# Mutating a nanobody against 5-formyltetrahydrofolate cyclo-ligase

Target, 5-formyltetrahydrofolate cyclo-ligase from Alphaproteobacteria: MSEAAAKASLRSLLAQRRSALDPAWRKQASLRLAEQASGLPAPRHGGVVAGYLPIGEEIDPWPLIGVLTGAQCPVAAPVVVGKGRPLEFRILREGEPLEAGVMGTRHPAAGAPVVEPDFLIVPLLGFDRQGYRLGYGGGFYDRTLARLRRQRAIVAAGVAFDEQEVDSLPRGAHDERLDWIVTPTRLLAMSDM

Starting nanobody: QVQLVESGGGLVQAGGSLRLSCAASGYTDSIALMGWFRQAPGKEREGVAAMILPDDSPLYADSVKGRFTISRDKGKNTVYLQMDSLKPEDTATYYCAALARDTNRLYLWHWGQGTQVTVSS

Predicted starting complex, target first:
Amino acid sequence: MSEAAAKASLRSLLAQRRSALDPAWRKQASLRLAEQASGLPAPRHGGVVAGYLPIGEEIDPWPLIGVLTGAQCPVAAPVVVGKGRPLEFRILREGEPLEAGVMGTRHPAAGAPVVEPDFLIVPLLGFDRQGYRLGYGGGFYDRTLARLRRQRAIVAAGVAFDEQEVDSLPRGAHDERLDWIVTPTRLLAMSDM
Amino acid sequence: QVQLVESGGGLVQAGGSLRLSCAASGYTDSIALMGWFRQAPGKEREGVAAMILPDDSPLYADSVKGRFTISRDKGKNTVYLQMDSLKPEDTATYYCAALARDTNRLYLWHWGQGTQVTVSS
Repeated sequence: MSEAAAKASLRSLLAQRRSALDPAWRKQASLRLAEQASGLPAPRHGGVVAGYLPIGEEIDPWPLIGVLTGAQCPVAAPVVVGKGRPLEFRILREGEPLEAGVMGTRHPAAGAPVVEPDFLIVPLLGFDRQGYRLGYGGGFYDRTLARLRRQRAIVAAGVAFDEQEVDSLPRGAHDERLDWIVTPTRLLAMSDM
Repeated sequence: QVQLVESGGGLVQAGGSLRLSCAASGYTDSIALMGWFRQAPGKEREGVAAMILPDDSPLYADSVKGRFTISRDKGKNTVYLQMDSLKPEDTATYYCAALARDTNRLYLWHWGQGTQVTVSS
């Protein structure tokens, strides 16, 4: 079985596993995620923290981001600017408009400032204890993390429900490793793996 | 949209006490955190005290520990800041703040208009 076929099968399984979670628990889990904030590295003063705007059944990272930043850091959200390209990040502000993006996403409007984050909260379908994630298949975060890491020190933290853990993920040569994985019950540092 | 209404500020002599209150409305789902920030003239806004919901876990800045107490009225989404043993360096505009889910389904920071606390020596 090819790496691509193995990943596709696992995406289906993990999507089903996430969908089976109680909707009330999914909401509470996002609040529980925020209780892990004190164990993460503090964002750099004035540095940009990026989150994703959750779709469907994704765990909501914004309670965690709010506590992590303590209202002291600008926050940003990703924009898909083209197939095969790294993500662009635009400042996210309360009360400012969001636009529809590709694949059911939302993002800050084109007038919002474009920024380069040094702390990223990353969505995923599955993760392993080696710090790898299974994404949705577009490779956007792998390209984005690779580009940012060439330019600056960053923190990449994946967020997930505990039920999204697997023993071992199929890996490609260009899969970027996370520095942290955060769940409602665990904070996993992935350094020195 | 999320609205936060503060009250209880004023002028007080050093060593005195004040109690601030903040009521939240207009959120669509839940509040992750409510609390207080302050900003003195020429300084950056800083966190003072916060309560992480739903477990009512309090957090305090080191400069106010033992003097300030945050509490919540269950069922009203109202938080209080009891400020005792006030010092002139506590003089600031105090802002209620909430990390609350709005109509865009996002937990972002929302701010009250602020209430002035002035501590005379």

The site centers on a largely nonpolar stretch of the target, Trp62 to Ala71, with Leu53, Leu92 and Glu94 nearby and a helix carrying Leu31 and Glu35 alongside. The nanobody reaches it mostly through CDR3, helped by framework residues. Numbering runs sequentially along each chain and follows no antibody scheme.

All structures and binding effects here come from computation, with nothing measured. Each candidate is made from the current lead and compared with it.

## CDR3 beside target Glu94

The first candidate is L108K, at a CDR3 leucine that packs against target Trp62, Leu92 and Glu94. This binder is predicted to hold the target far more loosely. Lysine forms a salt bridge with Glu94 but leaves Trp62 and Leu92, and binder His110 slips off Glu94. An exposed ion pair probably cannot repay the lost packing.

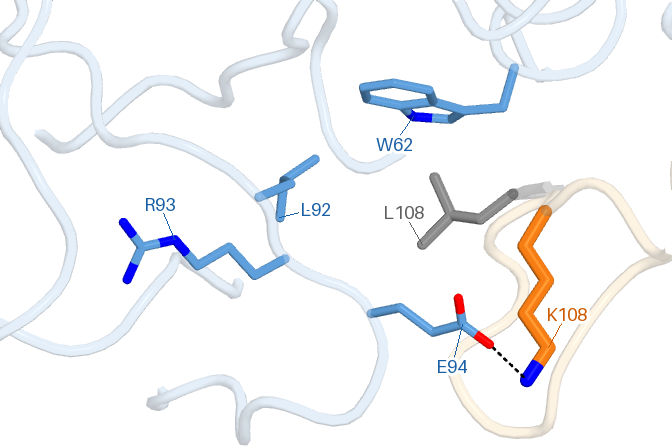
L108K near target Trp62, Leu92 and Glu94, with the old side chain gray, the new one orange and the target's residues blue. Only one of the repeated predictions is pictured each time, with dashes for its possible hydrogen bonds; the description keeps to bonds found in a majority of the models.

L108R puts arginine in place of the same leucine, and the result is a much looser binder in the model. Arginine touches only target Glu94, without a salt bridge. A long, charged side chain seems a poor fit at this greasy edge, so Leu108 stays.

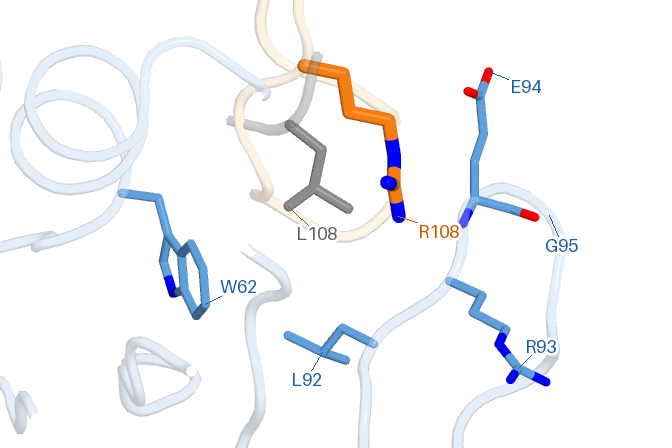
L108R with target Trp62, Leu92 and Glu94.

## CDR1, CDR2 and the patch around target Trp62

L33V shortens a CDR1 leucine that just brushes target Val67. Predicted affinity comes out higher, making this the current lead. Valine brushes Val67 just as lightly, and binder Leu108 loses its contact with target Trp62, so the contacts do not explain the gain.

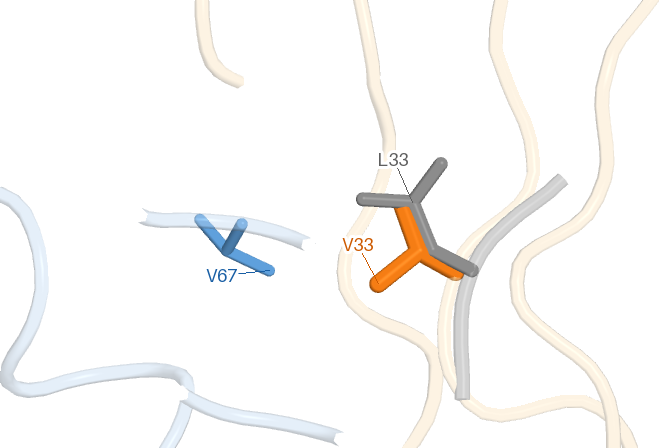
L33V beside target Val67.

In S57K+L106I, the CDR2 serine being replaced grazes target Glu35, and the CDR3 leucine packs against target Leu53 and Leu92. The pair is predicted to bind more tightly, and both mutations carry forward. Lys57 lies against Glu35, while Ile106 keeps the leucine's partners and adds target Trp62. A positive charge near an acid and fuller hydrophobic packing are both plausible causes, but neither mutation is tested alone.

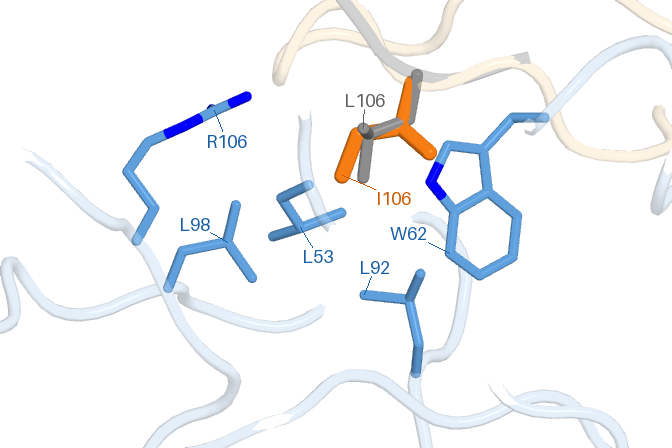
L106I among target Leu53, Trp62, Leu92, Leu98 and Arg106.

## Along CDR3

Next is R101E, which reverses the charge of a binder residue with no steady target contact. The modelled binder is about as tight as the current lead, which stays. Glutamate only skims target Lys27, probably too lightly for the opposite charges to matter. Binder Tyr107 also leaves target Asp60, at no apparent cost.

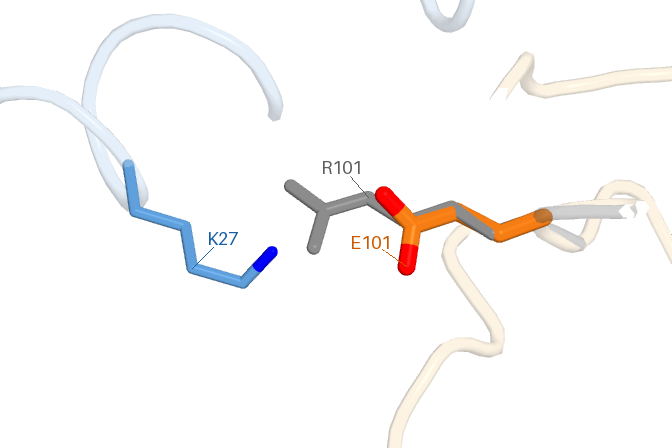
R101E near target Lys27.

D102V removes a binder aspartate that sits against target Glu94 despite their like charges. Computed affinity ends up far lower. Valine still touches Glu94, but the hydrogen bonds from binder Gln1 to Glu94 and from binder Asn104 to the target's Glu96 backbone disappear. The aspartate may help shape CDR3, so an apparent repulsion is not always worth removing.

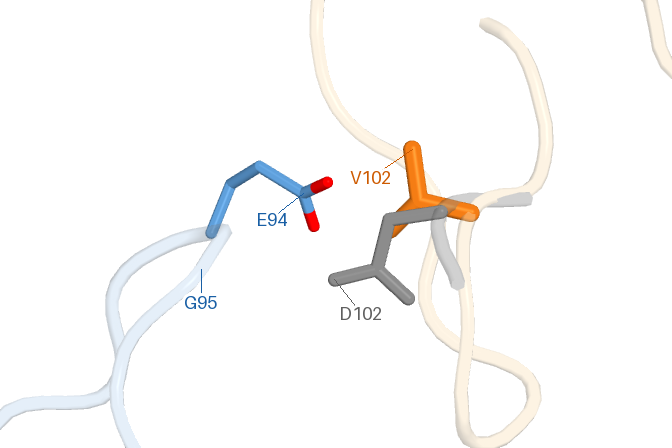
D102V beside target Glu94 and Gly95.

H110D changes a binder histidine that also rests on target Glu94. This candidate is expected to bind more loosely. Aspartate replaces that packing with a negative charge near the glutamate, and the same Gln1 and Asn104 hydrogen bonds go. Repulsion is a likely contributor.

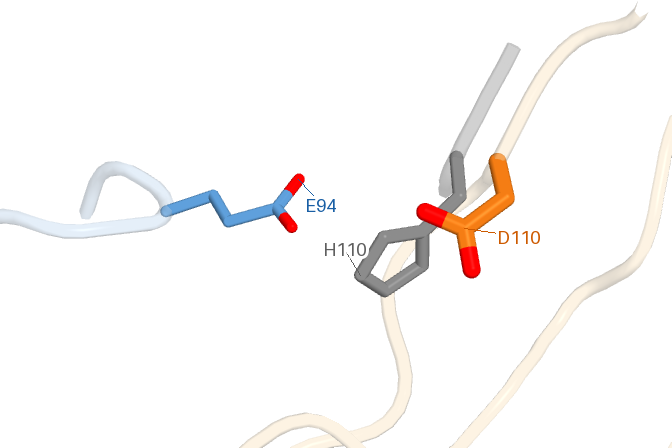
H110D beside target Glu94.

Y107S takes away a binder ring that lies across target Asp60, Trp62 and Pro63. The prediction is a looser binder than the current lead. Serine still reaches Trp62 and Pro63, but presumably covers much less of them. A new hydrogen bond from binder His110 to target Glu94 does not make up the difference.

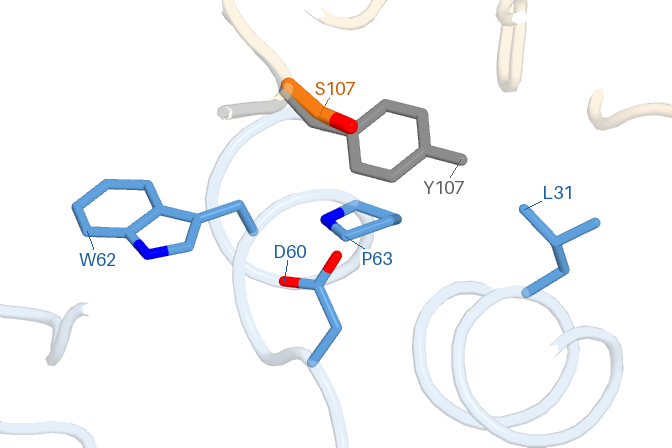
Y107S with target Leu31, Asp60, Trp62 and Pro63.

R105G strips the side chain from a binder arginine that has no lasting contact with the target. Predicted affinity stays about where it was, and the mutation is not kept. Glycine makes no contact either, and although binder His110 gains a hydrogen bond to target Glu94, the arginine seems to contribute little.

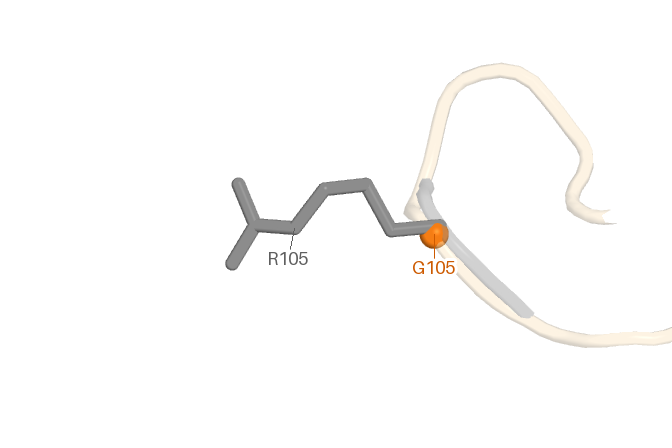
R105G, with no target residue close enough to be drawn.

I106G+L108R alters the binder isoleucine packed against target Leu53, Trp62 and Leu92, along with the leucine that now touches only target Glu94. The model has this pair binding more loosely. Gly106 gives up all of its packing, while Arg108 forms a salt bridge with Glu94. Emptying the hydrophobic patch probably hurts, but arginine already fared badly alone in the starting design, so the blame cannot be divided.

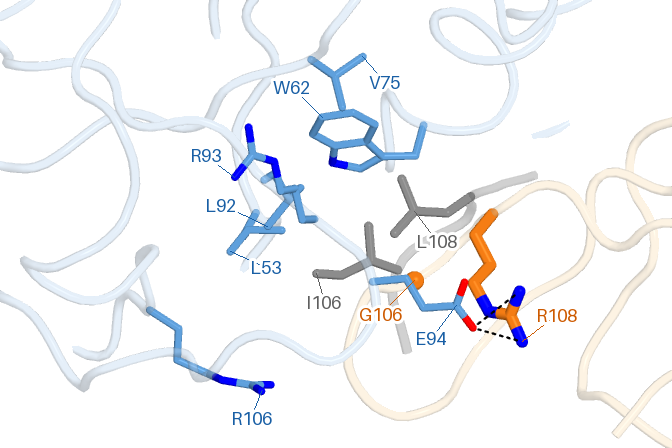
I106G+L108R with target Leu53, Trp62, Leu92 and Glu94.

Y107Q returns to the binder tyrosine on target Asp60, Trp62 and Pro63. The resulting binder is computed to be looser than the current lead. Glutamine keeps Trp62 and Pro63, as serine does, and nothing else shifts. This suggests that reaching them is not enough: a flexible polar chain lacks the broad face a ring offers to tryptophan and proline.

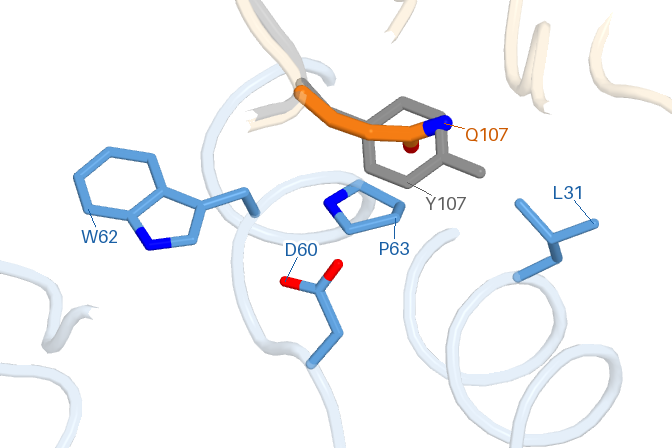
Y107Q with target Leu31, Asp60, Trp62 and Pro63.

## The target's helices and the loops around them

V33Y+L59F puts aromatic rings at a CDR1 and a CDR2 position, both in only glancing contact with target Val67. Modelled affinity goes down. Tyr33 packs against Val67, Phe59 makes no steady contact, and binder Lys57 comes off target Glu35. The added bulk may displace CDR2, though either ring could be responsible.

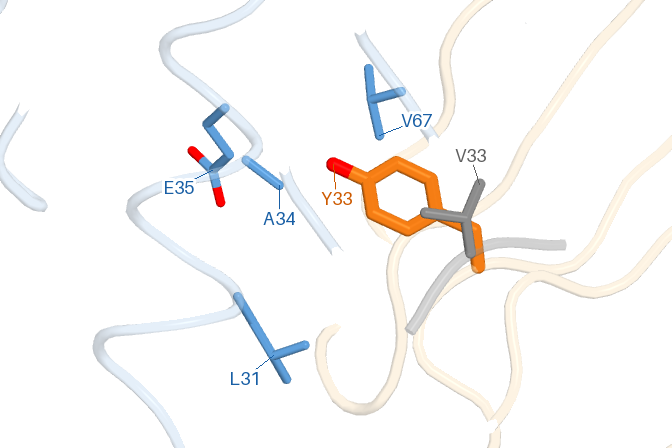
V33Y with target Leu31, Ala34, Glu35 and Val67.

T103S trims a CDR3 threonine that stays clear of the target. It is predicted to bind much like the current lead and is not carried forward. Serine also stays clear, which probably explains the indifference, even though binder Ile52 picks up target Val67.

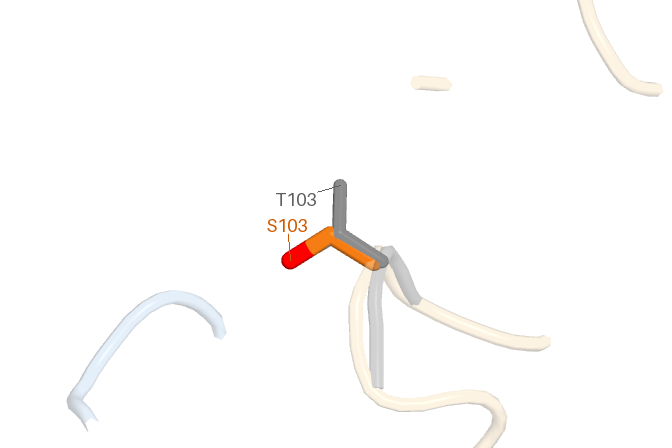
T103S, with no target residue near enough to show.

D55P+W109Y changes two loops. Binder Asp55 forms a salt bridge with target Arg32 while sitting near target Glu35, and binder Trp109 packs on target Gly66 and Ala71 and hydrogen-bonds to the Gly66 backbone. Together the mutations give a looser predicted binder. Tyr109 preserves the tryptophan's contacts, whereas Pro55 loses the salt bridge and only grazes Glu35. That makes the proline the more obvious suspect, but the smaller ring may cost something too.

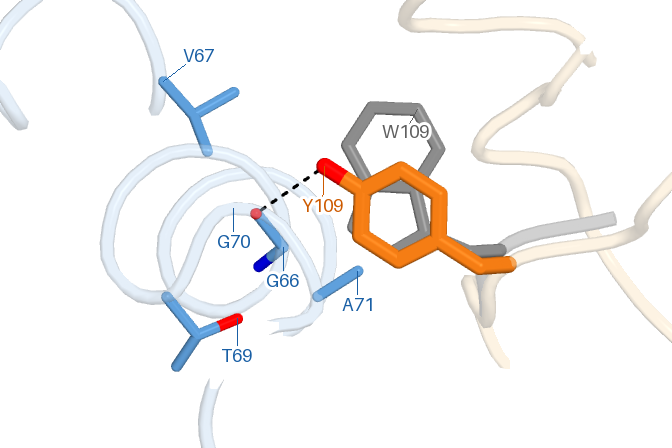
W109Y with target Gly66, Val67, Gly70 and Ala71.

P54I replaces a CDR2 proline that only just reaches target Leu31. Predicted affinity rises, and this becomes the current lead. Isoleucine packs against both Leu31 and Arg32 on the target helix, while binder Tyr107 loses target Asp60. The branched side chain probably buries nonpolar surface that proline leaves open.

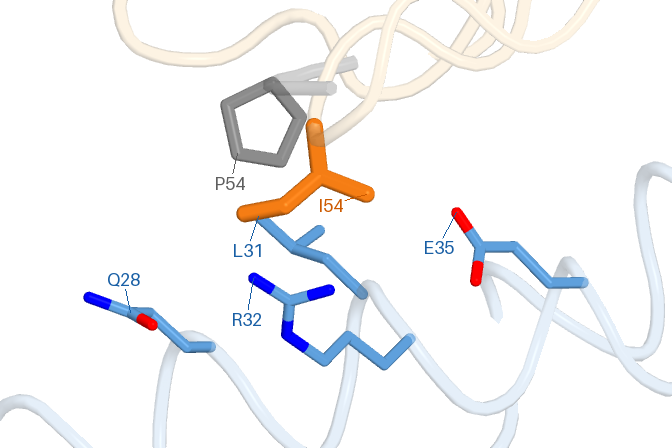
P54I with target Gln28, Leu31, Arg32 and Glu35.

## Around target Trp62 and Pro63

Y107G removes the binder side chain that now packs against target Leu31, Trp62 and Pro63. The candidate is expected to bind far more loosely. Glycine keeps only a faint touch on Trp62, and binder Asn104 loses its hydrogen bonds to target Glu96 and Arg106. The drop exceeds those for serine and glutamine, plausibly because glycine both vacates the surface and makes the loop floppier.

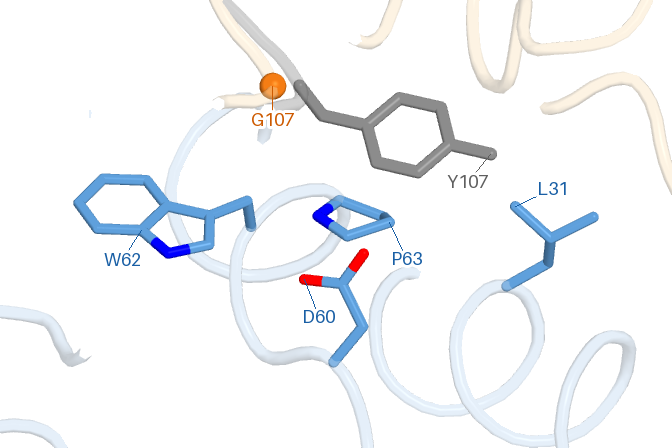
Y107G with target Leu31, Asp60, Trp62 and Pro63.

L99N makes a polar residue of the CDR3 leucine resting on target Pro63 and Gly66. The computed binder is about as tight as the current lead, which is retained. Asparagine only brushes target Trp62, Pro63 and Gly66, and binder Asn104 loses its bond to target Glu96. New packing by binder Ala32 on Pro63 and binder Ile52 on target Val67 may compensate.

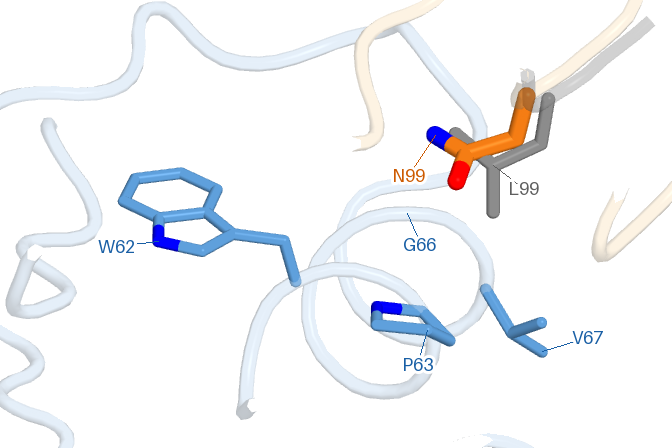
L99N with target Trp62, Pro63, Gly66 and Val67.

## The whole interface

The best design carries L33V+P54I+S57K+L106I. It is predicted to bind far better than the starting nanobody, with a confidently modelled interface.

Final sequence: QVQLVESGGGLVQAGGSLRLSCAASGYTDSIAVMGWFRQAPGKEREGVAAMILIDDKPLYADSVKGRFTISRDKGKNTVYLQMDSLKPEDTATYYCAALARDTNRIYLWHWGQGTQVTVSS

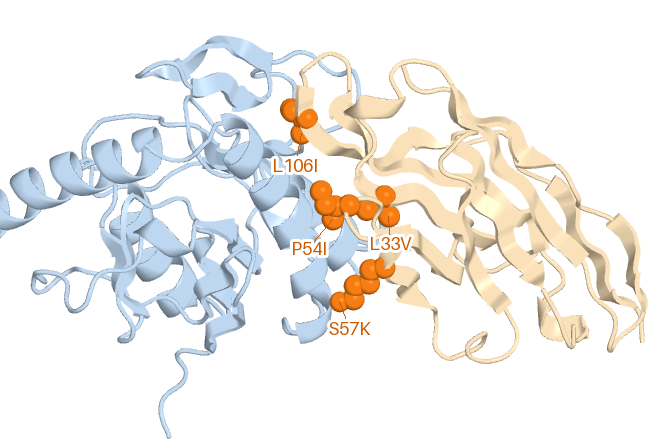
The final complex, with the target pale blue, the binder pale orange and the side chains that differ from the start as orange spheres.

## What this target wants

The predictions favor a hydrophobic CDR3 core: Tyr107 across target Leu31, Trp62 and Pro63, an aliphatic residue such as Ile106 against target Leu53, Trp62 and Leu92, and leucine at 108. Binder Trp109, Phe37 and Trp111 cover the target's Gly66 to Ala71 stretch, and binder Asn104 hydrogen-bonds to the neighboring surface, though none of these is tested alone.

Toward the target's Leu31 helix, the predictions favor a branched nonpolar side chain at binder position 54, and valine over leucine at 33. Binder Asp55 facing target Arg32 and Lys57 facing target Glu35 look worth keeping, on the weaker evidence of paired mutations. Binder positions 99, 101, 103 and 105 tolerate the changes tried.

The models argue against small or polar replacements for binder Tyr107, lysine or arginine at 108, an acid at 110, valine in place of Asp102, and aromatic rings at 33 and 59 together. Above all, they favor keeping the nonpolar surface covered over chasing a salt bridge with target Glu94.